The binder covers one face of a β-sheet on a DUF503 domain-containing protein, along with the neighbouring loops and the end of a helix. It lies on this surface with its first and third helices.

Target sequence: MHSTILTMNLSLPGCASLKEKRQRMGGLHERFGRNPAVAVCESGERDRLEASEWTFVVTGISQQKVDSLCSEIEEKLQRTVDGRVLDVSRQTL

Starting binder: EEEEEEEEEELDEDEAAYVVAMMILLIVEMKRGRFDEEDVEETLEDVEEFLQRNTPNAGDPEFKQLKRLFKIFKAMYEKAKKRKQ

Co-folded model of the target and the binder:
């Protein structure tokens, strides 16, 4: 089994309340966490309005499939998030 | 003639989400070289108990996700412990 830890740091410009932050971040866990190959949670910056950190643990039967899924997550998140992706890091295990 | 047991037929989704989040947060700490062994050992026990209680749900996709994550969590901990020596 192959696995990679994908960490993404987000900027949420203009986010003015925790309610708005939850709305802008809503659905990430459900959107990505329903895939048995992907485990996900917000892993940092929970107490800030204009930032959020999310970590994905991605698994698969080959590193190529893991890398493809990581790229899919990154592209989908960049396209759909109400904010900006500031940093992406991967650590292969 | 039959025992009425019960209510553990379905996987508790809230507890599953909680143990997933605990493991991910500790994986991040271990990746960064900053982890508390007592927190990790406690989480190992909690996840093992959760998996044991939910063995009837072994075909459930969420159970499979948890079991995959747990293998990764244990492997990272063993690697992190060796680095401290």
């Amino acid at each position: 089994m192959h696995s990679t830890i994908l960490t993404m740091n987000l900027s949420l410009p203009g986010c003015a309340s925790l309610k708005e932050k939850r709305q802008r971040m809503g659905g990430l866990h459900e959107r990505f966490g329903r895939n048995p190959a992907v485990a996900v949670c917000e892993s940092g910056e929970r107490d800030r309005l204009e930032a959020s950190e999310w970590t994905f643990v991605v698994t698969g039967i080959s590193q190529q499939k893991v890398d493809s899924l990581c790229s899919e997550i990154e592209e989908k998140l960049q396209r759909t998030v109400d904010g900006r992706v500031l940093d992406v890091s991967r650590q292969t295990l | 003639e039959e025992e009425e047991e019960e209510e553990e037929e379905e996987l508790d989704e809230d507890e599953a989400a909680y143990v997933v989040a605990m493991m991910i947060l500790l994986i991040v700490e271990m990746k960064r070289g900053r982890f508390d062994e007592e927190d990790v050992e406690e989480t190992l026990e909690d996840v093992e108990e959760f998996l044991q209680r939910n063995t009837p749900n072994a075909g459930d996709p969420e159970f499979k996700q948890l079991k995959r994550l747990f293998k990764i969590f244990k492997a990272m901990y063993e690697k992190a412990k060796k680095r401290k020596q």

All structures and binding outcomes here come from computation, and none has been measured. Each mutant is built on the best design so far and compared with it. Substitutions are always in the binder.

## Mutant 1: A21E

A21, in helix 1, rests against target C41. With A21E, predicted binding is stronger, and the substitution is kept. Glutamate still touches C41 but also reaches target R46 and forms a salt bridge. Alanine is too short and has no charge to offer, so this pairing probably explains the gain.

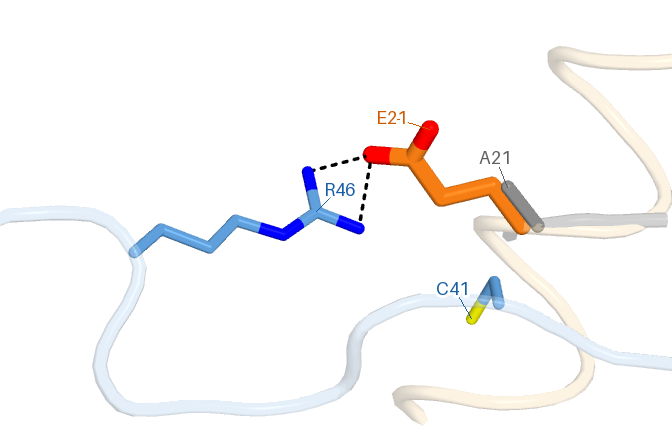
A21E beside target C41 and R46, with the old side chain in gray, the new one in orange and target residues in blue. In every panel, a dashed line is a polar contact in that particular model; the text counts only contacts that most of the models share.

## Mutant 2: I24V, L25Q

In helix 1, I24 packs against target A39, V40, C41 and T55, and L25 against target S43. Predicted binding is far weaker after I24V and L25Q, and both are dropped. No reliable bound arrangement emerges. Valine is shorter and glutamine more polar, so either could erode the nonpolar contact with the sheet.

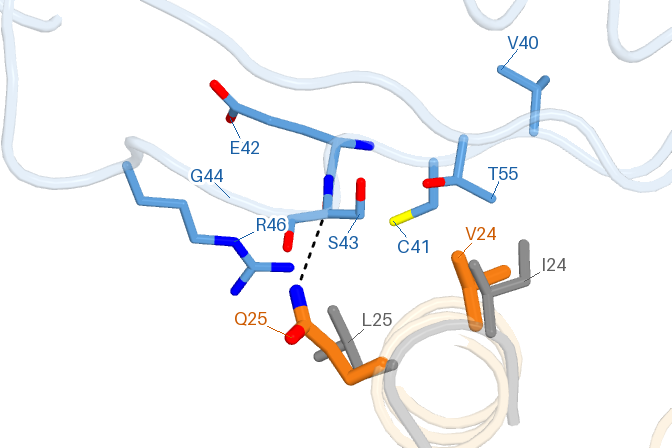
I24V and L25Q near target V40, C41, S43 and T55.

## Mutant 3: E62Y, K79I

Neither E62 nor K79, both in helix 3, has a steady contact with the target. The mutant carrying E62Y and K79I is predicted to bind more tightly and becomes the best design so far. Y62 only grazes target G33, and I79 grazes target L93. Elsewhere, binder K64 gains target P36, and binder R68 and K71 gain target M1, while binder M76 loses target I5. Helix 3 may settle a little differently, but these contacts do not clearly explain the gain.

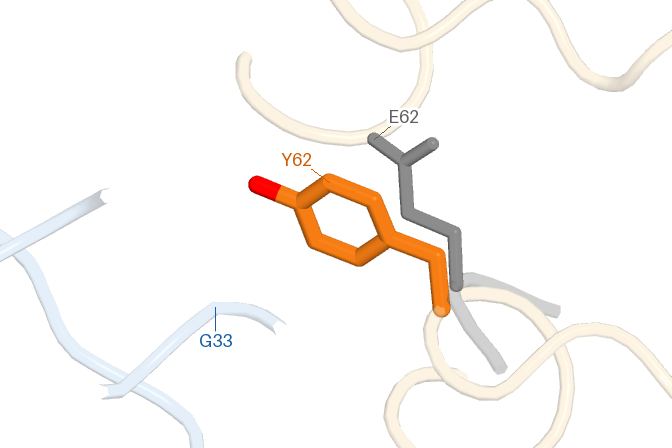
E62Y next to target G33.

## Mutant 4: L25K, K31V, K71Y

L25 touches target S43, K31 in helix 1 lies on target I5 and Q91, and K71 meets target M1. Together, L25K, K31V and K71Y make predicted binding much weaker and are discarded. K25 brings a positive charge close to target R46, V31 hardly reaches the old partners, and Y71 finds no steady contact. Repulsion is a plausible cause, though helix 3 also loses packing on target P36 and T59.

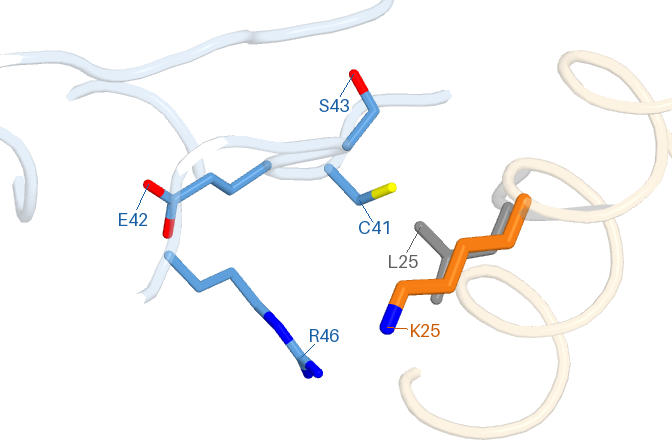
L25K among target C41, E42, S43 and R46.

## Mutant 5: I24F, K31T, Q65M

I24 sits on the target sheet around C41, and K31 on target I5 and Q91. Q65, in helix 3, hydrogen-bonds to the backbone of target G33, N35 and V38 and packs against P36, V38 and A39. This mutant is predicted to bind far more weakly and is set aside. Its placement on the target is uncertain. Methionine cannot reproduce the amide's hydrogen bonds, and phenylalanine may crowd the sheet, but their effects cannot be separated.

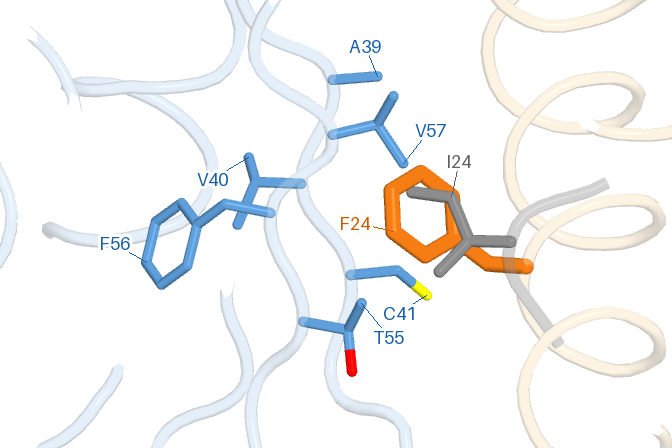
I24F over target A39, V40, C41 and T55.

## Mutant 6: I24W, Y62H, R68Y

I24 covers target A39, V40, C41 and T55, Y62 brushes target G33, and R68 in helix 3 lies against target M1, P36 and T59. Predicted binding is far weaker with I24W, Y62H and R68Y, so none is retained. Again there is no dependable complex to inspect. Tryptophan may be too bulky to let helix 1 lie close, although the other substitutions could contribute.

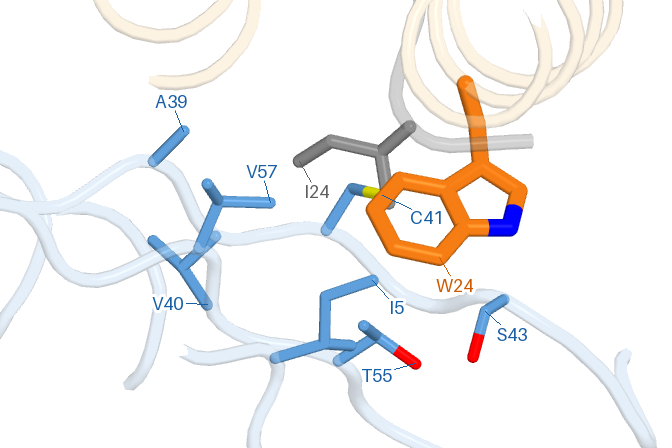
I24W over target A39, V40, C41, T55 and V57.

## Mutant 7: E21D, K31E, K64E

E21 forms the salt bridge with target R46, K31 touches target I5 and Q91, and K64 in helix 3 touches target P36. With all three replaced, predicted binding is much weaker, and the mutant is dropped. D21 keeps C41 but loses the salt bridge, suggesting that reach matters as well as charge. E31 retains only Q91, E64 has no steady partner, and binder Q65 loses its hydrogen bond to target G33. Any of these losses could contribute.

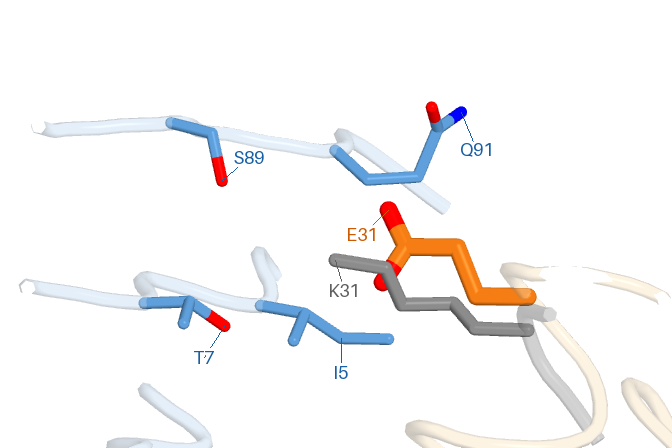
K31E near target I5, T7, S89 and Q91.

## Mutant 8: A17F, V19L, V28L

In helix 1, A17 and V19 make no lasting target contact, while V28 rests on target T55. A17F, V19L and V28L give stronger predicted binding, and all are carried forward. L28 spans target T55 and I5, F17 skims target H29, and L19 still has no partner. Binder I24 also gains target V57. Fuller nonpolar coverage of the sheet may be the reason, although no single substitution can be credited. The gain comes despite the loss of a salt bridge between binder R32 and target E53.

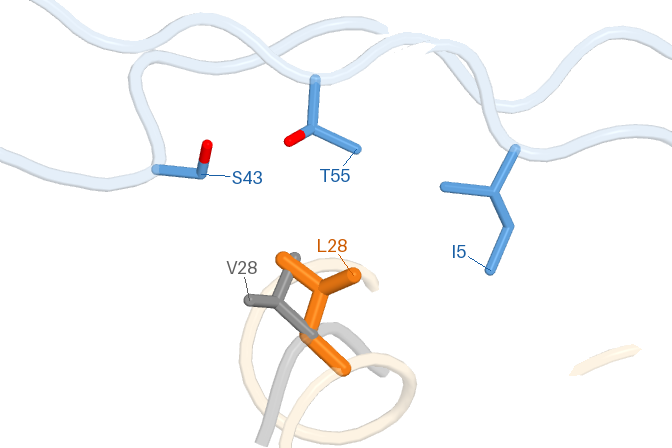
V28L near target I5, S43 and T55.

## Mutant 9: K31E, Q65F

K31 now lies on target Q91 and L93, and Q65 holds the backbone of target G33, N35 and V38. The K31E and Q65F mutant is predicted to bind much more weakly and is not kept. It has no trustworthy bound position. Phenylalanine offers no side-chain hydrogen bonds to that backbone, a likely cost, but the charge reversal at position 31 may also matter.

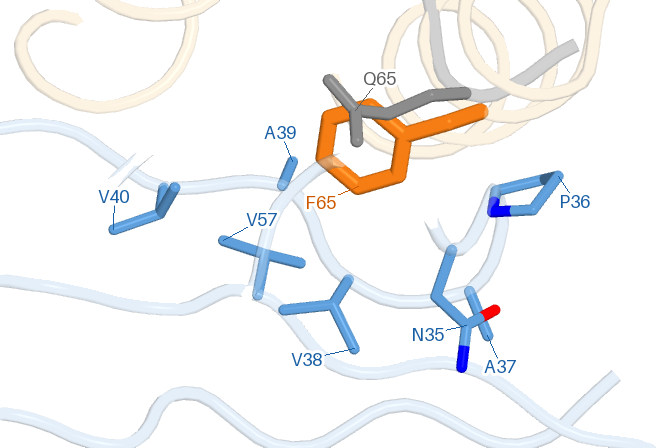
Q65F, laid onto the earlier design's pose, near target N35, P36, V38 and A39.

## Mutant 10: I27M, I72V, I79R

I27 in helix 1 just reaches target I5. In helix 3, I72 lightly touches target S3, V57, T59 and L93, and I79 has no steady contact. Predicted binding is stronger with I27M, I72V and I79R, making this the best design so far. M27 packs against target I5 and V57, V72 settles on S3, and R79 grazes L93. Binder R68 gains a hydrogen bond to the backbone of target T59. Flexible methionine and smaller valine may together let the helices fit the sheet more closely.

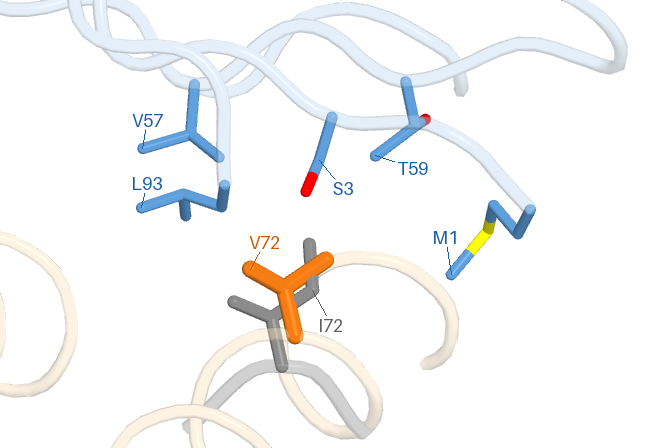
I72V among target M1, S3, V57, T59 and L93.

## Mutant 11: V20T, K31L, R83A

V20 in helix 1 skims target A39 and V40, K31 packs against and hydrogen-bonds to target Q91, and R83 in helix 3 has no steady partner. V20T, K31L and R83A leave predicted binding about the same and are not adopted. T20 keeps the light contacts, and A83 makes none. L31 gives up the hydrogen bond but packs against both I5 and Q91, perhaps an even trade. A positive charge does not appear essential there.

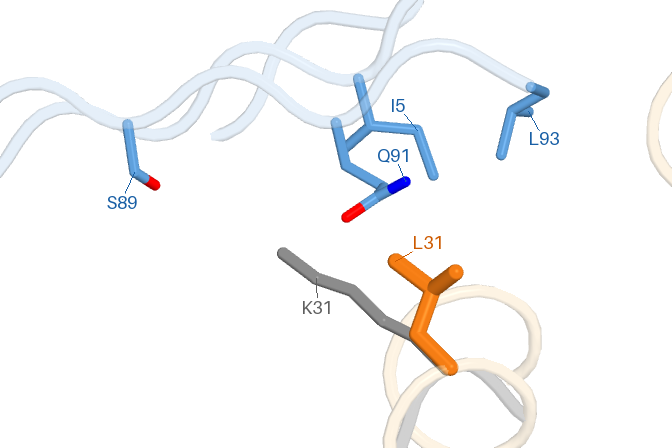
K31L near target I5, S89, Q91 and L93.

## Mutant 12: R68I

R68 packs against target P36 and A37 and hydrogen-bonds to target T59, including its backbone. Predicted binding is essentially unchanged by R68I, so arginine stays. Isoleucine packs against P36 and T59 without any hydrogen bond. Nonpolar contact seems able to stand in for these polar ones, a reminder that a visible hydrogen bond need not bring a net benefit.

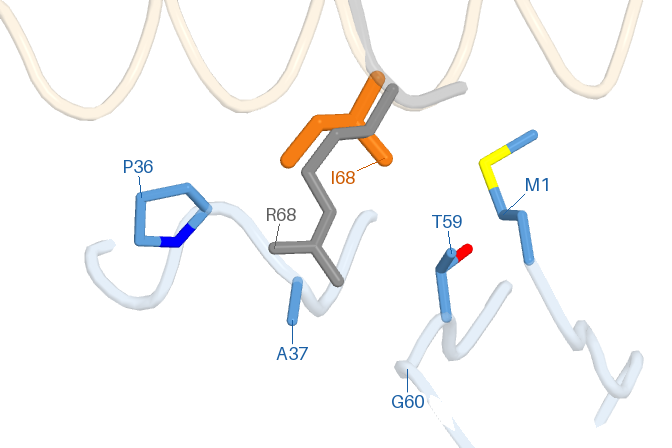
R68I near target M1, P36, A37 and T59.

## Mutant 13: E21K, L28V, K31G

E21 touches target C41 and pairs with target R46, L28 rests on target T55, and K31 bonds to target Q91. This mutant is predicted to bind more weakly and is discarded. K21 still touches C41 but now faces R46 with a like charge. V28 keeps T55, G31 scarcely meets Q91, and binder I24 loses target V57. The charge reversal is a likely contributor, consistent with the gain from A21E, though reduced packing may share the blame.

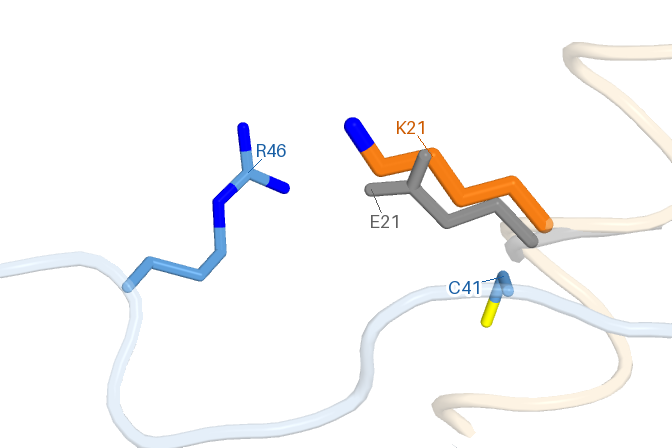
E21K beside target C41 and R46.

## Mutant 14: E21Y, I24H, L69Q

E21 pairs with target R46, and I24 covers target A39, V40, C41, T55 and V57. L69, in helix 3, shares A39 and V57. Predicted binding is far weaker after E21Y, I24H and L69Q, and all are dropped. No convincing complex is predicted. The substitutions remove the salt-bridging charge and put polar groups over a largely nonpolar patch, where burying them is probably costly.

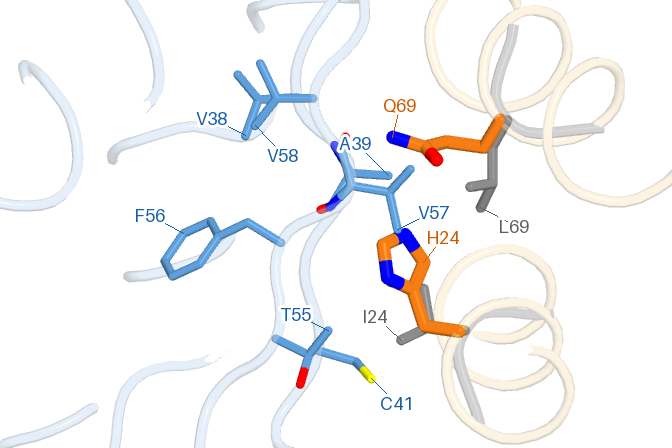
I24H and L69Q, laid onto the earlier design's pose, near target A39, C41, T55 and V57.

## Mutant 15: K31Q, Q65Y, R68N

K31 bonds to target Q91, Q65 to the backbone of target G33, N35 and V38, and R68 to target T59. With K31Q, Q65Y and R68N, the binder is predicted to bind far more weakly, so they are not kept. Q31 packs against target I5 and Q91, while N68 barely reaches target P36. Y65 packs against V38 and A39 and bonds to the backbone of target V40, but loses glutamine's hydrogen bonds. That loss is a likely cause, perhaps compounded by thinner packing at position 68.

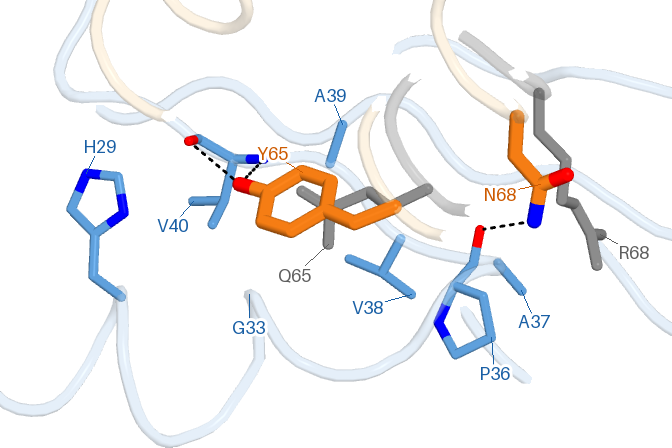
Q65Y and R68N near target G33, P36, V38, A39 and V40.

## Mutant 16: A16Y, D46A

Neither A16 in helix 1 nor D46 in the binder's helix 2 contacts the target steadily. Predicted binding is weaker with A16Y and D46A, and both are dropped. Y16 brushes target G33, and A46 has no target partner. Binder F17 gains packing on target H29, while binder Y62 loses target R34. These small shifts leave the decline unexplained.

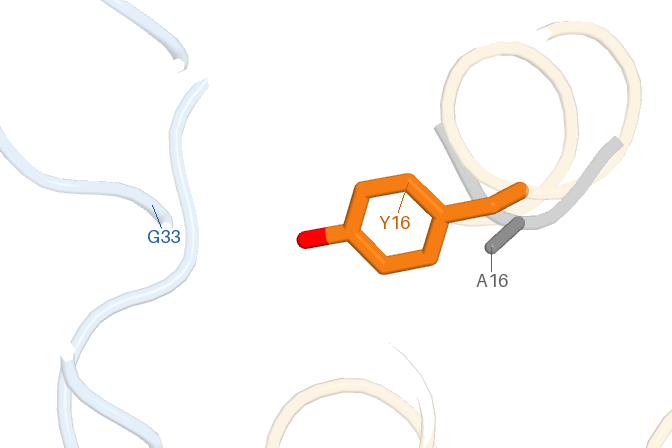
A16Y next to target G33.

## What this target wants from a binder

Mutant 10 is the best design overall, and it is predicted to bind far more tightly than the start, with a confidently modelled interface. It carries A17F, V19L, A21E, I27M, V28L, E62Y, I72V and K79R.

Final binder: EEEEEEEEEELDEDEAFYLVEMMILLMLEMKRGRFDEEDVEETLEDVEEFLQRNTPNAGDPYFKQLKRLFKVFKAMYERAKKRKQ

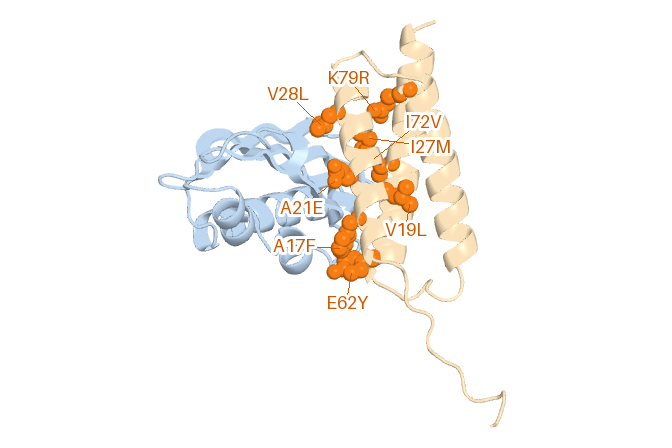
The final complex, with the target in pale blue, the binder in pale orange and side chains that differ from the start as orange spheres.

The predictions favor aliphatic side chains and methionine over the target's sheet. Binder I24, M27, L28 and L69 together cover target I5, A39, V40, C41, T55 and V57, flanked by binder L25, V72 and M76. Isoleucine looks safest at position 24: every mutant with a smaller, aromatic or polar replacement loses its predicted placement, though each also carries other substitutions.

At the edges, the predictions favor glutamate at position 21, long enough to reach target R46, and glutamine at 65, whose amide bonds to the backbone of target G33, N35 and V38. Only the glutamate's benefit is shown in isolation. Positions 31 and 68 appear to accept either a long basic side chain or a sizeable aliphatic one that keeps the packing.

The predictions argue against positive charge at 21 or 25 near target R46, polar or oversized groups over the centre of the sheet, and replacing the amide at 65 with methionine or an aromatic ring.